# Side-chain swaps in a minibinder against an Activator of Hsp90 ATPase homologue domain

A site that mixes greasy side chains with acidic ones poses a chemical problem: a binder must cover the former without stripping water from charges it cannot pair. Here a 77-residue helical minibinder faced such a site on the Activator of Hsp90 ATPase homologue 1/2-like C-terminal domain-containing protein.

Target sequence: MTENLGELTITRELPAGPDAVFRAYVEPEQFVRFWGPVGTHVELDTVTIEPKVGGRYDSTMTIDATGDTFPLRSTITAFVPGELLVIREEGVGMSSSLAFKDLGDGRTEVVLHQTDVPEMFRGPEAEAGMNSSFDRLVEHLSAQR

Starting binder sequence: PTIEEKVFKKLKKFQKRFPKVFKFAKKNYDSKDSEKKTLVGFILRGLMQALIEDPEFKGKISLDEFVKILFKYLREQ

Predicted structure:
């Protein structure tokens, strides 16, 4: 029997316009300020982002408690500046879609939608990790003001 | 050699490279603590990506198979 592959959706409101939020995801110096759950961080010199369909979306996660590092490799499968970023993670095979909607008041609604998600990467623990990354993004965007 | 035996050999090399991560994973892979489970999940994703850098494994093993083999490896350590 094939494992249950499913979907996950998280919606967050962010304190910047859609172009600014989108740039945070694709500019390495911004990306490292928020990418990954609490308990991890990414060093700038490990990031490769090629902002185009077929481009790399690579980083190396460092586990804060141990100092050990793991490369995480993805391919950009859709790229519409200020509107849509989709990446597919190698190995696991999950796709993550980030849709950016202008709320009209200097704020953006981001919808993170993941597909082909193995059961172990769905549920409250996975959502908590993703929301902790969004909390870091809120802090980063707020500090830019 | 079986796929499990091939993966075990690779895990021994990974463990030498990442000894603290394997200690953490051994302690926490069946934890009910949500933060520890999240970190173990990211460790699994990173080890899977490191595994498939070797063409011997790319397209030859699923995440579910890898998780079972890794957890067996951790239990036996």

At the start, binder helix 3 lay across target Pro37, Phe70 and Leu72 and formed salt bridges with target Glu89 and Glu125, while helix 4 met target Met120 and Phe121. Each design was made from, and compared with, the best one so far, called the working design. All structures and outcomes here were computed and remain unverified by experiment.

## 1. Met48Asn

Binder Met48, in helix 3, rested against target Gly91. The variant's predicted grip was looser than the starting binder's, and the swap was dropped. No reliable pose emerged, but short, polar asparagine probably covered this loop less well than methionine.

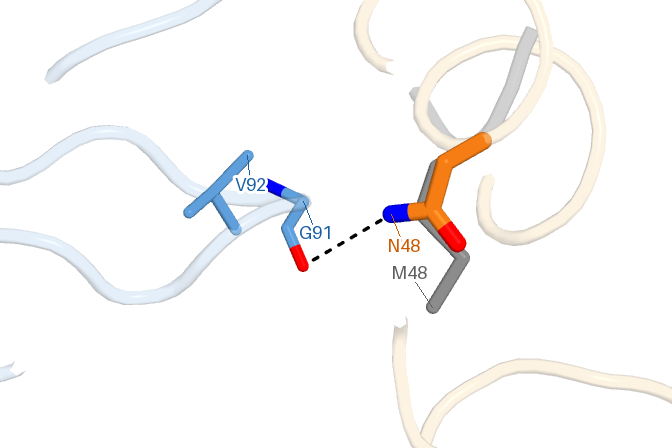
Met48Asn near target Gly91 and Val92, with the old side chain gray, the new one orange and target residues blue. The close-ups each come from a single predicted structure, whose polar contacts are dashed; the description keeps to bonds found in a majority of the models.

## 2. Arg17Pro + Ile52Gln

Binder Arg17, in helix 1, had no lasting target contact, whereas Ile52, in helix 3, touched target Gly91. The binder bearing both swaps was predicted to engage less tightly than the working design. Its placement was uncertain; proline may have disturbed the helix, or glutamine may have weakened a nonpolar contact.

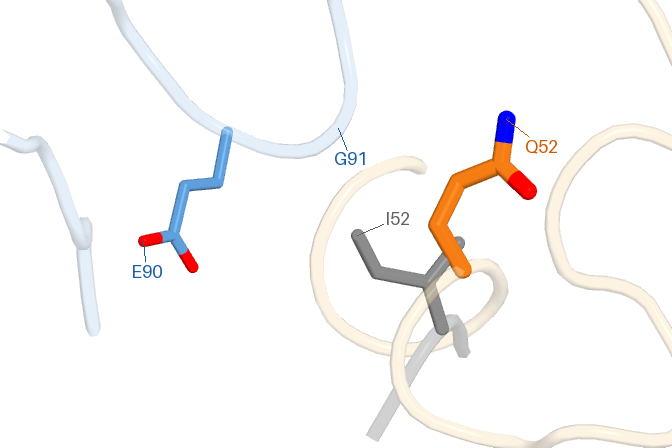
Ile52Gln beside target Glu90 and Gly91.

## 3. Leu63Phe

Binder Leu63, in helix 4, sat against target Val92, Pro118 and Phe121. After the swap, the binder showed a gain in computed affinity and became the working design. The pose shifted, Phe63 additionally reached target Met120, and binder Gln49 gained a hydrogen bond to the target Gly91 backbone. The larger ring probably filled this hydrophobic patch more completely.

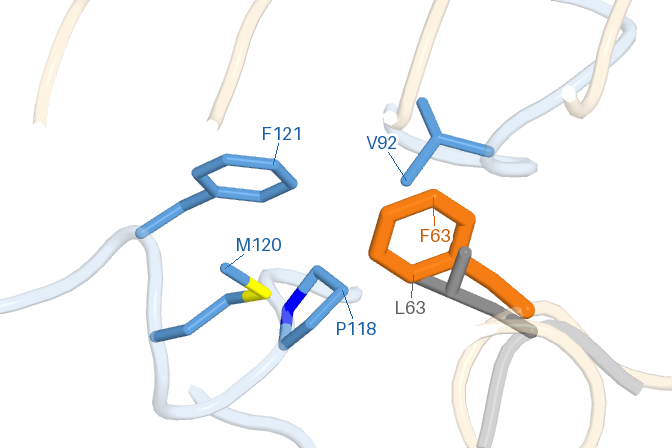
Leu63Phe among target Val92, Pro118, Met120 and Phe121.

## 4. Leu47His

Binder Leu47, in helix 3, leaned on target Phe70. With histidine there, modelled association was strongly disfavored relative to the working design. No dependable pose was found, though a polar imidazole plausibly suited the phenyl ring's surroundings poorly.

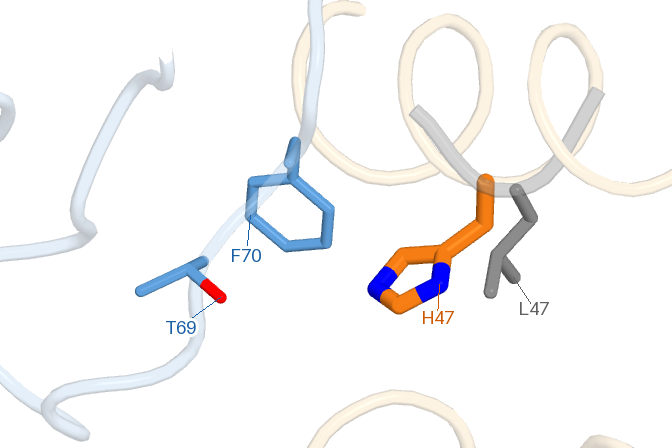
Leu47His near target Thr69 and Phe70.

## 5. Val21Ala

Binder Val21, in helix 2, touched target Asp68 and Phe70 and hydrogen-bonded to Asp68 through its backbone. Versus the working design, Val21Ala was predicted to bind far better, and it was carried forward. Alanine kept those contacts, while binder Ser34, Ile43 and Arg45 gained contacts with target Glu125, Phe70 and Val92, respectively. A smaller, helix-favoring residue may have let the binder settle closer.

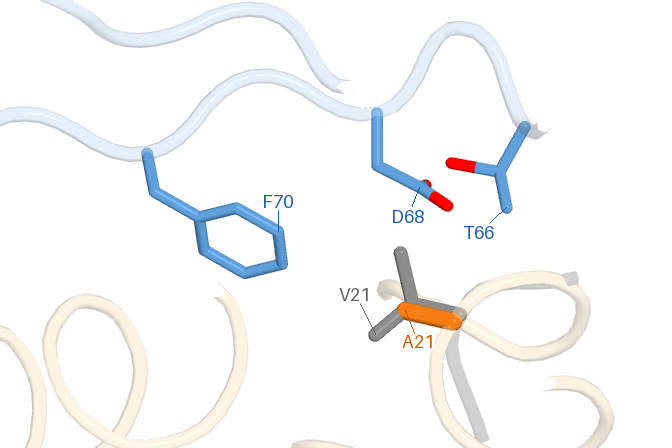
Val21Ala beside target Thr66, Asp68 and Phe70.

## 6. Ser34Ala

Binder Ser34, in helix 3, lay against target Glu125. The predicted binding outcome was a wash, so serine stayed. Alanine made the same contact, suggesting that the hydroxyl contributed little.

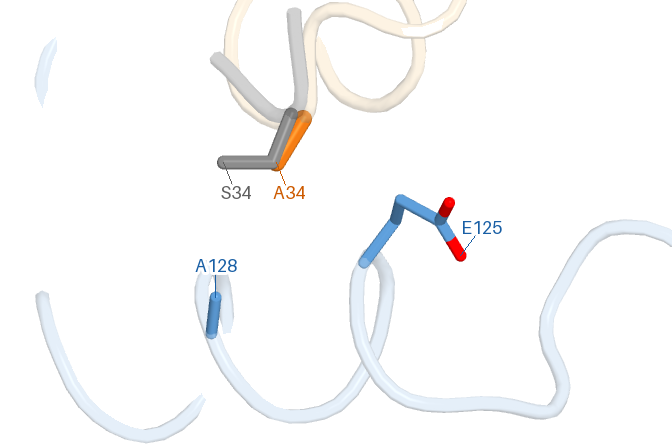
Ser34Ala near target Glu125 and Ala128.

## 7. Leu47Ser

This swap replaced binder Leu47, which touched target Phe70. The variant's modelled grip was looser than the working design's. Serine only grazed the ring, and although binder Asp64 gained a contact with target Glu3, binder Phe24, Ile43 and Arg45 lost theirs with target Thr66, Ile63 and Val92. Together with histidine, this suggested that the position needed nonpolar bulk.

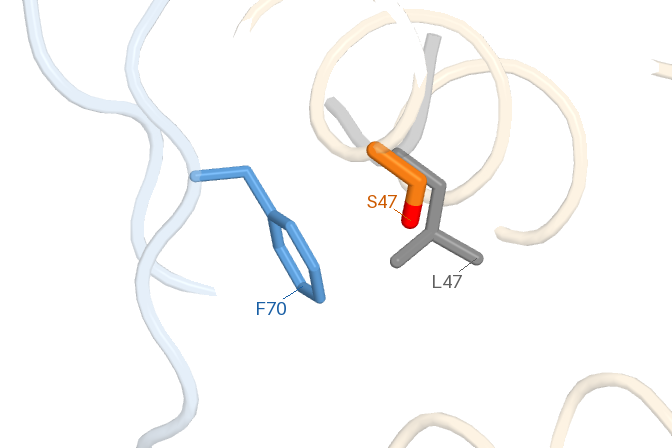
Leu47Ser beside target Phe70.

## 8. Phe42Met + Ala50Leu

In binder helix 3, Phe42 touched target Pro37, Met61 and Leu72, while Ala50 had no persistent partner. The binder bearing both swaps was predicted to engage more tightly and became the working design. Met42 retained target Pro37 and Met61, and Leu50 reached target Phe70 and Pro71. Binder Arg45 and Gln49 gained packing against target Glu89 and Pro71, while binder Ser34 drew away from target Glu125. Broader nonpolar coverage may have helped, but neither swap was tested alone.

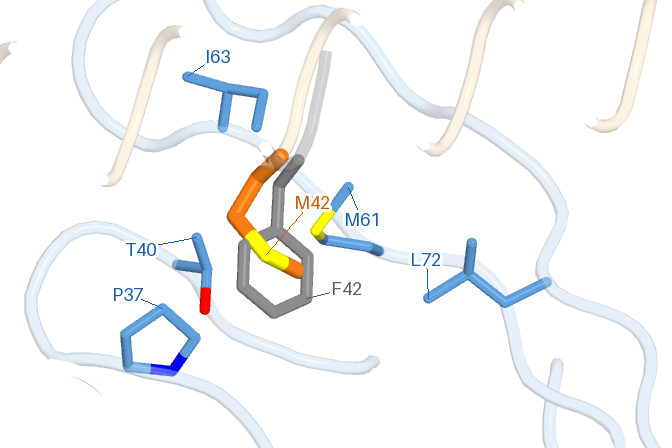
Phe42Met among target Pro37, Met61, Ile63 and Leu72.

## 9. Ala21Tyr + Met42Ile

Binder Ala21 met target Asp68 and Phe70, and binder Met42 met target Pro37 and Met61. After both swaps, the binder showed a large loss in predicted affinity. It adopted a different pose, with Tyr21 on target Met1 and Met120 and Ile42 on target Val92 and Phe121. Tyrosine's bulk, isoleucine's branching or both may have been incompatible with the earlier fit.

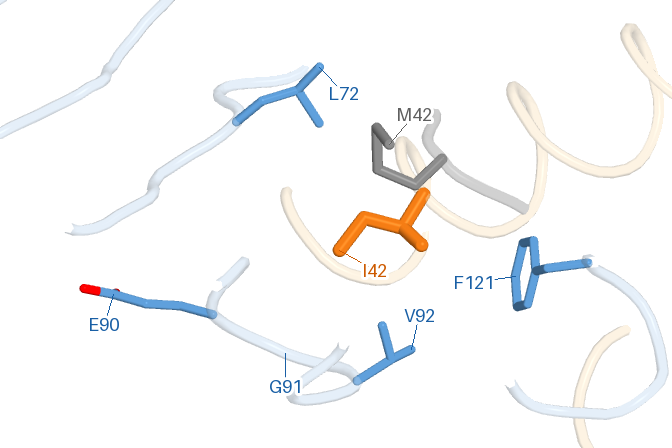
Met42Ile near target Leu72, Val92 and Phe121, with the old binder laid onto the new pose.

## 10. Lys20Arg

Binder Lys20, in helix 2, touched target Thr66. With arginine, computed association was on par with the working design, and lysine was retained. Arginine added a hydrogen bond to the target Thr66 backbone, perhaps merely replacing one made with water.

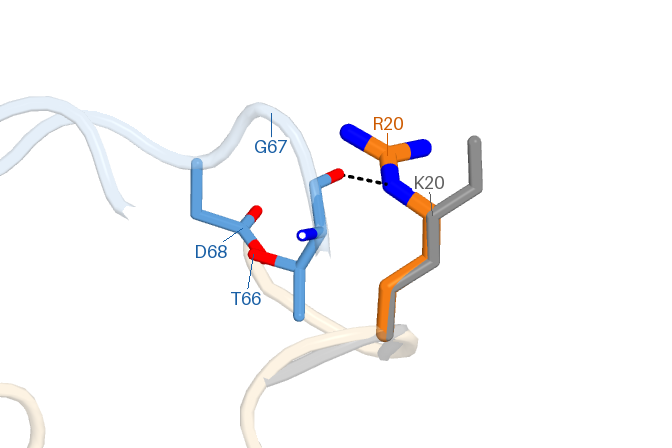
Lys20Arg beside target Thr66, Gly67 and Asp68.

## 11. Ser34Arg

Binder Ser34 by now only brushed target Glu125 and Ala128. Versus the working design, Ser34Arg was predicted to bind about equally well and was not adopted. Arginine lay against target Glu125 without forming a salt bridge, which may explain why the opposite charge added nothing evident.

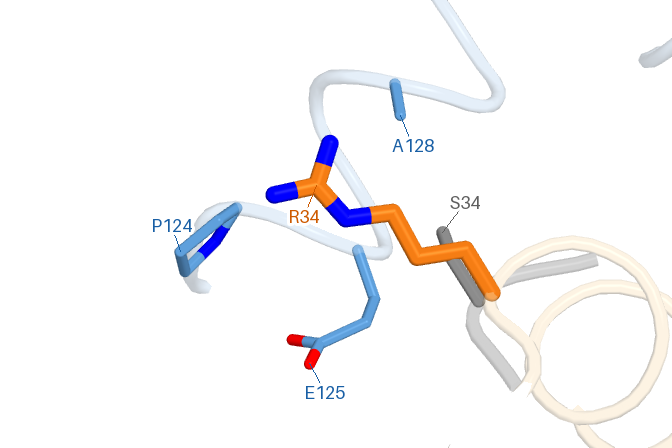
Ser34Arg near target Pro124, Glu125 and Ala128.

## 12. Glu65Phe

Binder Glu65, in helix 4, made no stable target contact. The computed binding outcome was a wash, and glutamate stayed. Phenylalanine likewise found no partner, probably because the position lay outside the interface. Binder Asp64 lost its hydrogen bond to the target Glu119 backbone without apparent cost.

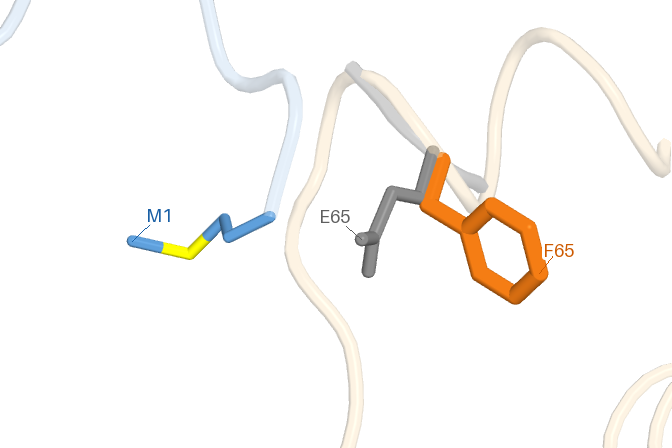
Glu65Phe shown with target Met1.

## 13. Ala21Asp + Ser62Phe

Binder Ala21 touched target Asp68 and Phe70, while Ser62, in a binder loop, had no regular contact. The variant's predicted grip was far looser than the working design's. Asp21 hydrogen-bonded to target Thr66 but sat close to the negative charge of target Asp68, and Phe62 met target Met1 and Glu3. Binder Arg45 lost packing against target Glu89, and binder Asp64 left target Pro118 and Glu119. Charge repulsion was a plausible cause, though the swaps were not separated.

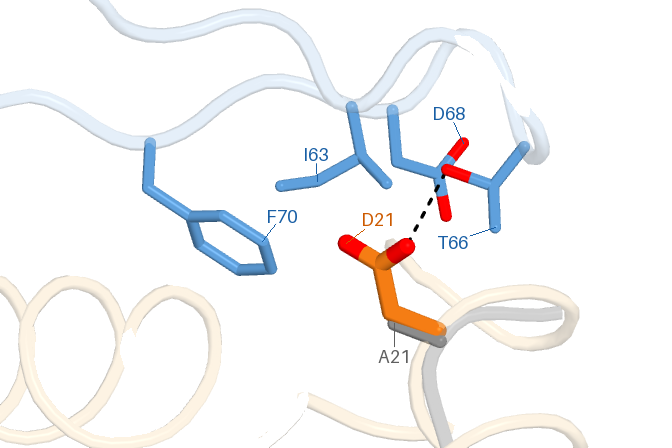
Ala21Asp among target Ile63, Thr66, Asp68 and Phe70.

## 14. Glu65Tyr

Tyrosine replaced binder Glu65, which lacked a consistent target partner. This binder was expected to engage about as tightly as the working design and was set aside. As with phenylalanine, the ring found no lasting contact, and the bond from binder Asp64 to target Glu119 disappeared.

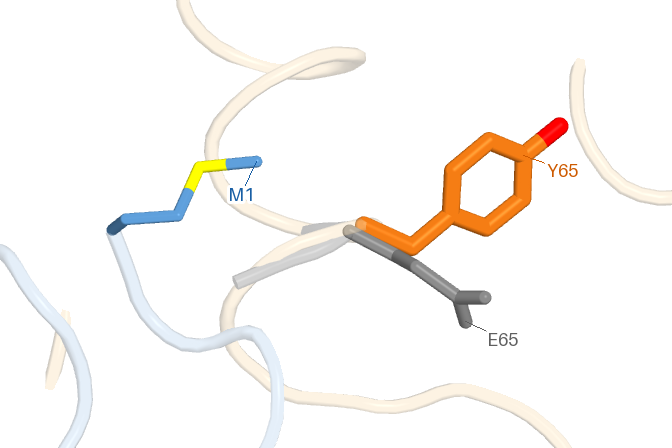
Glu65Tyr shown with target Met1.

## 15. Glu65Thr

The same unengaged binder glutamate became the smaller threonine. Afterward, modelled affinity was roughly level with that of the working design, which was kept. Threonine skimmed target Met1, and binder Asp64 lost its contacts with target Pro118 and Glu119, suggesting that these mattered little.

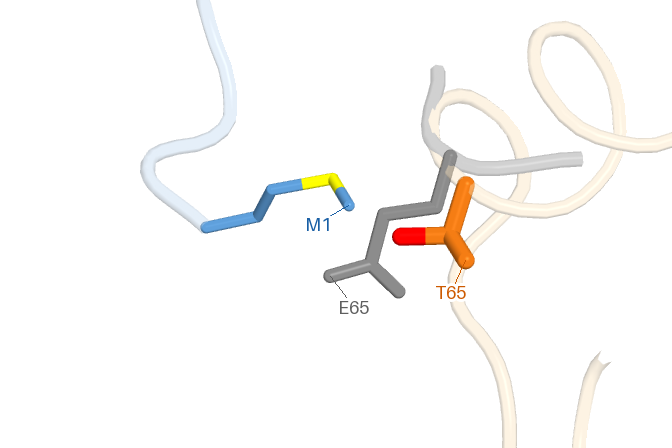
Glu65Thr shown with target Met1.

## 16. Glu65Pro + Lys68Arg

In binder helix 4, Glu65 had no firm contact and Lys68 just reached target Met1. With both swaps, predicted association was on par with the working design, and neither was kept. Pro65 rested on target Met1, and Arg68 grazed target Met1 and Thr2. New contacts, including a hydrogen bond from binder Ser62 to target Glu3, accompanied the same binder Asp64 losses. These changes probably involved too little buried surface to matter.

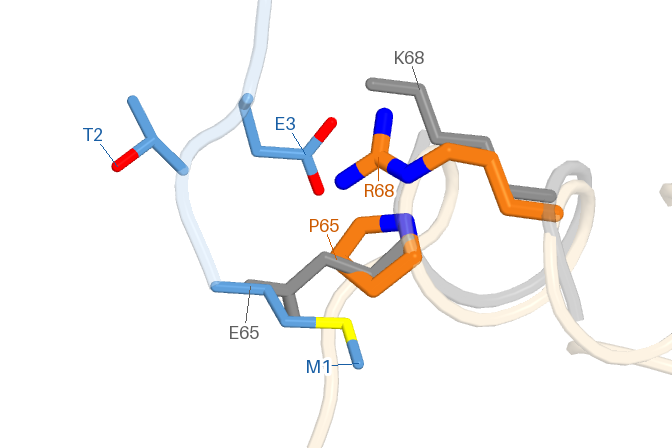
Glu65Pro + Lys68Arg near target Met1, Thr2 and Glu3.

## 17. Leu39Tyr

Binder Leu39, in helix 3, lay on target Gly39. Versus the working design, Leu39Tyr was predicted to bind worse. Tyrosine additionally reached target Ala65, but binder Thr38 lost its hydrogen bond to the target Glu125 backbone, and binder Ile43 and Asp64 parted from target Ile63 and Pro118. The longer side chain may have propped the helix away.

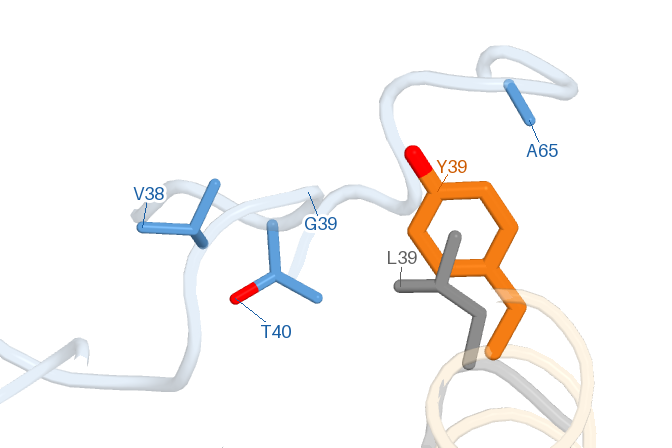
Leu39Tyr near target Val38, Gly39, Thr40 and Ala65.

## 18. Leu50Ile

Binder Leu50 covered target Phe70 and Pro71. Against the working design, the modelled binding outcome was a wash, so leucine stayed. Isoleucine held only Pro71, while binder Arg45 gained a contact with target Leu72, possibly offsetting the loss.

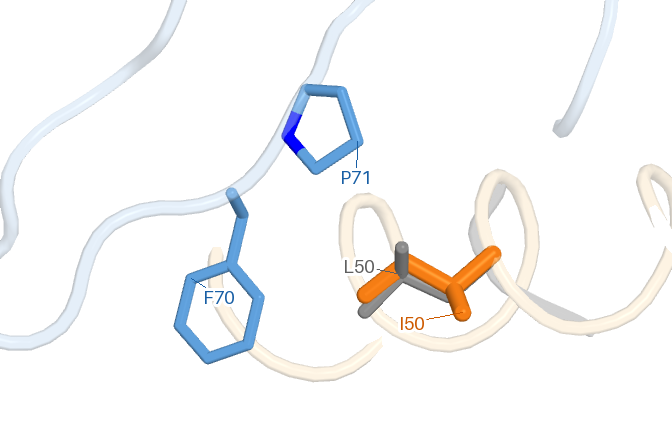
Leu50Ile beside target Phe70 and Pro71.

## 19. Gly46Phe

Binder Gly46, in helix 3, lightly touched target Phe70, Pro71 and Leu72. The variant's computed grip was far looser than the working design's. Phenylalanine pressed on all three, and binder Gln49 gained contacts with target Pro71 and Glu90. However, binder Phe18 and Ala21 lost packing against target Asp68, as did binder Ile43 against target Ile63. The ring probably wedged the surfaces apart.

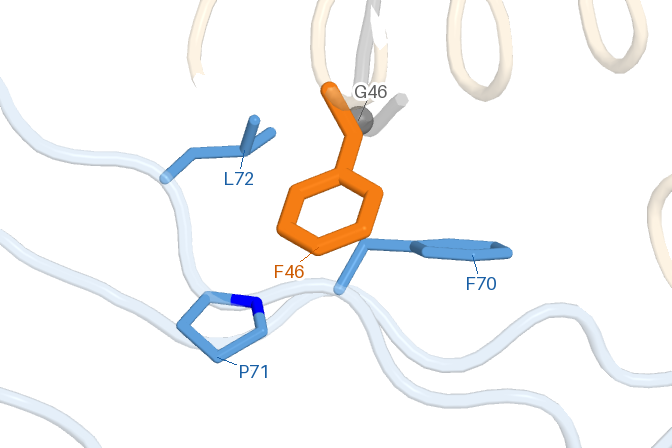
Gly46Phe beside target Phe70, Pro71 and Leu72.

## The best design and what this target wants

The best design carried Val21Ala + Phe42Met + Ala50Leu + Leu63Phe. It was predicted to bind far better than the starting binder, with a confidently modelled interface.

Final binder sequence: PTIEEKVFKKLKKFQKRFPKAFKFAKKNYDSKDSEKKTLVGMILRGLMQLLIEDPEFKGKISFDEFVKILFKYLREQ

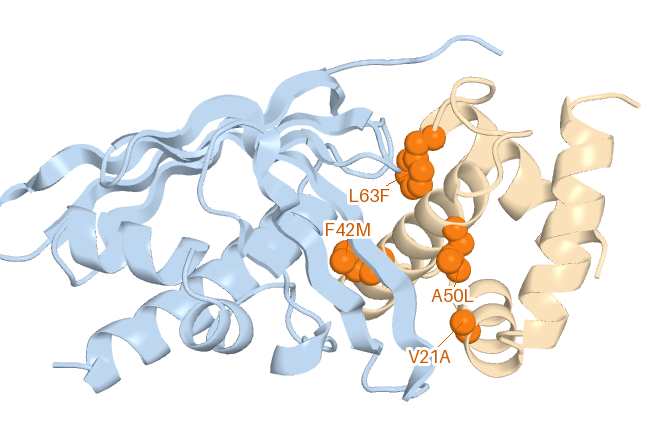
The final complex, with the target pale blue, the binder pale orange and side chains that differ from the start as orange spheres.

The predictions favored nonpolar coverage along binder helix 3: leucine at 47 against target Phe70, methionine at 48 against target Gly91, and methionine at 42 combined with leucine or isoleucine at 50. In helix 4, they favored phenylalanine at 63 against target Val92, Pro118, Met120 and Phe121. Binder Thr38, Arg45 and Gln49 supplied polar links to target Glu125, Glu89 and Gly91, although these positions were never varied.

Where the surfaces approached closely, the predictions favored small binder residues, alanine at 21 and glycine at 46, whereas binder positions 20, 34 and 65 tolerated every swap tried. They argued against polar residues at binder 47 and 48, aromatic rings at 39 and 46 and, less certainly because those swaps came in pairs, bulk or negative charge at 21.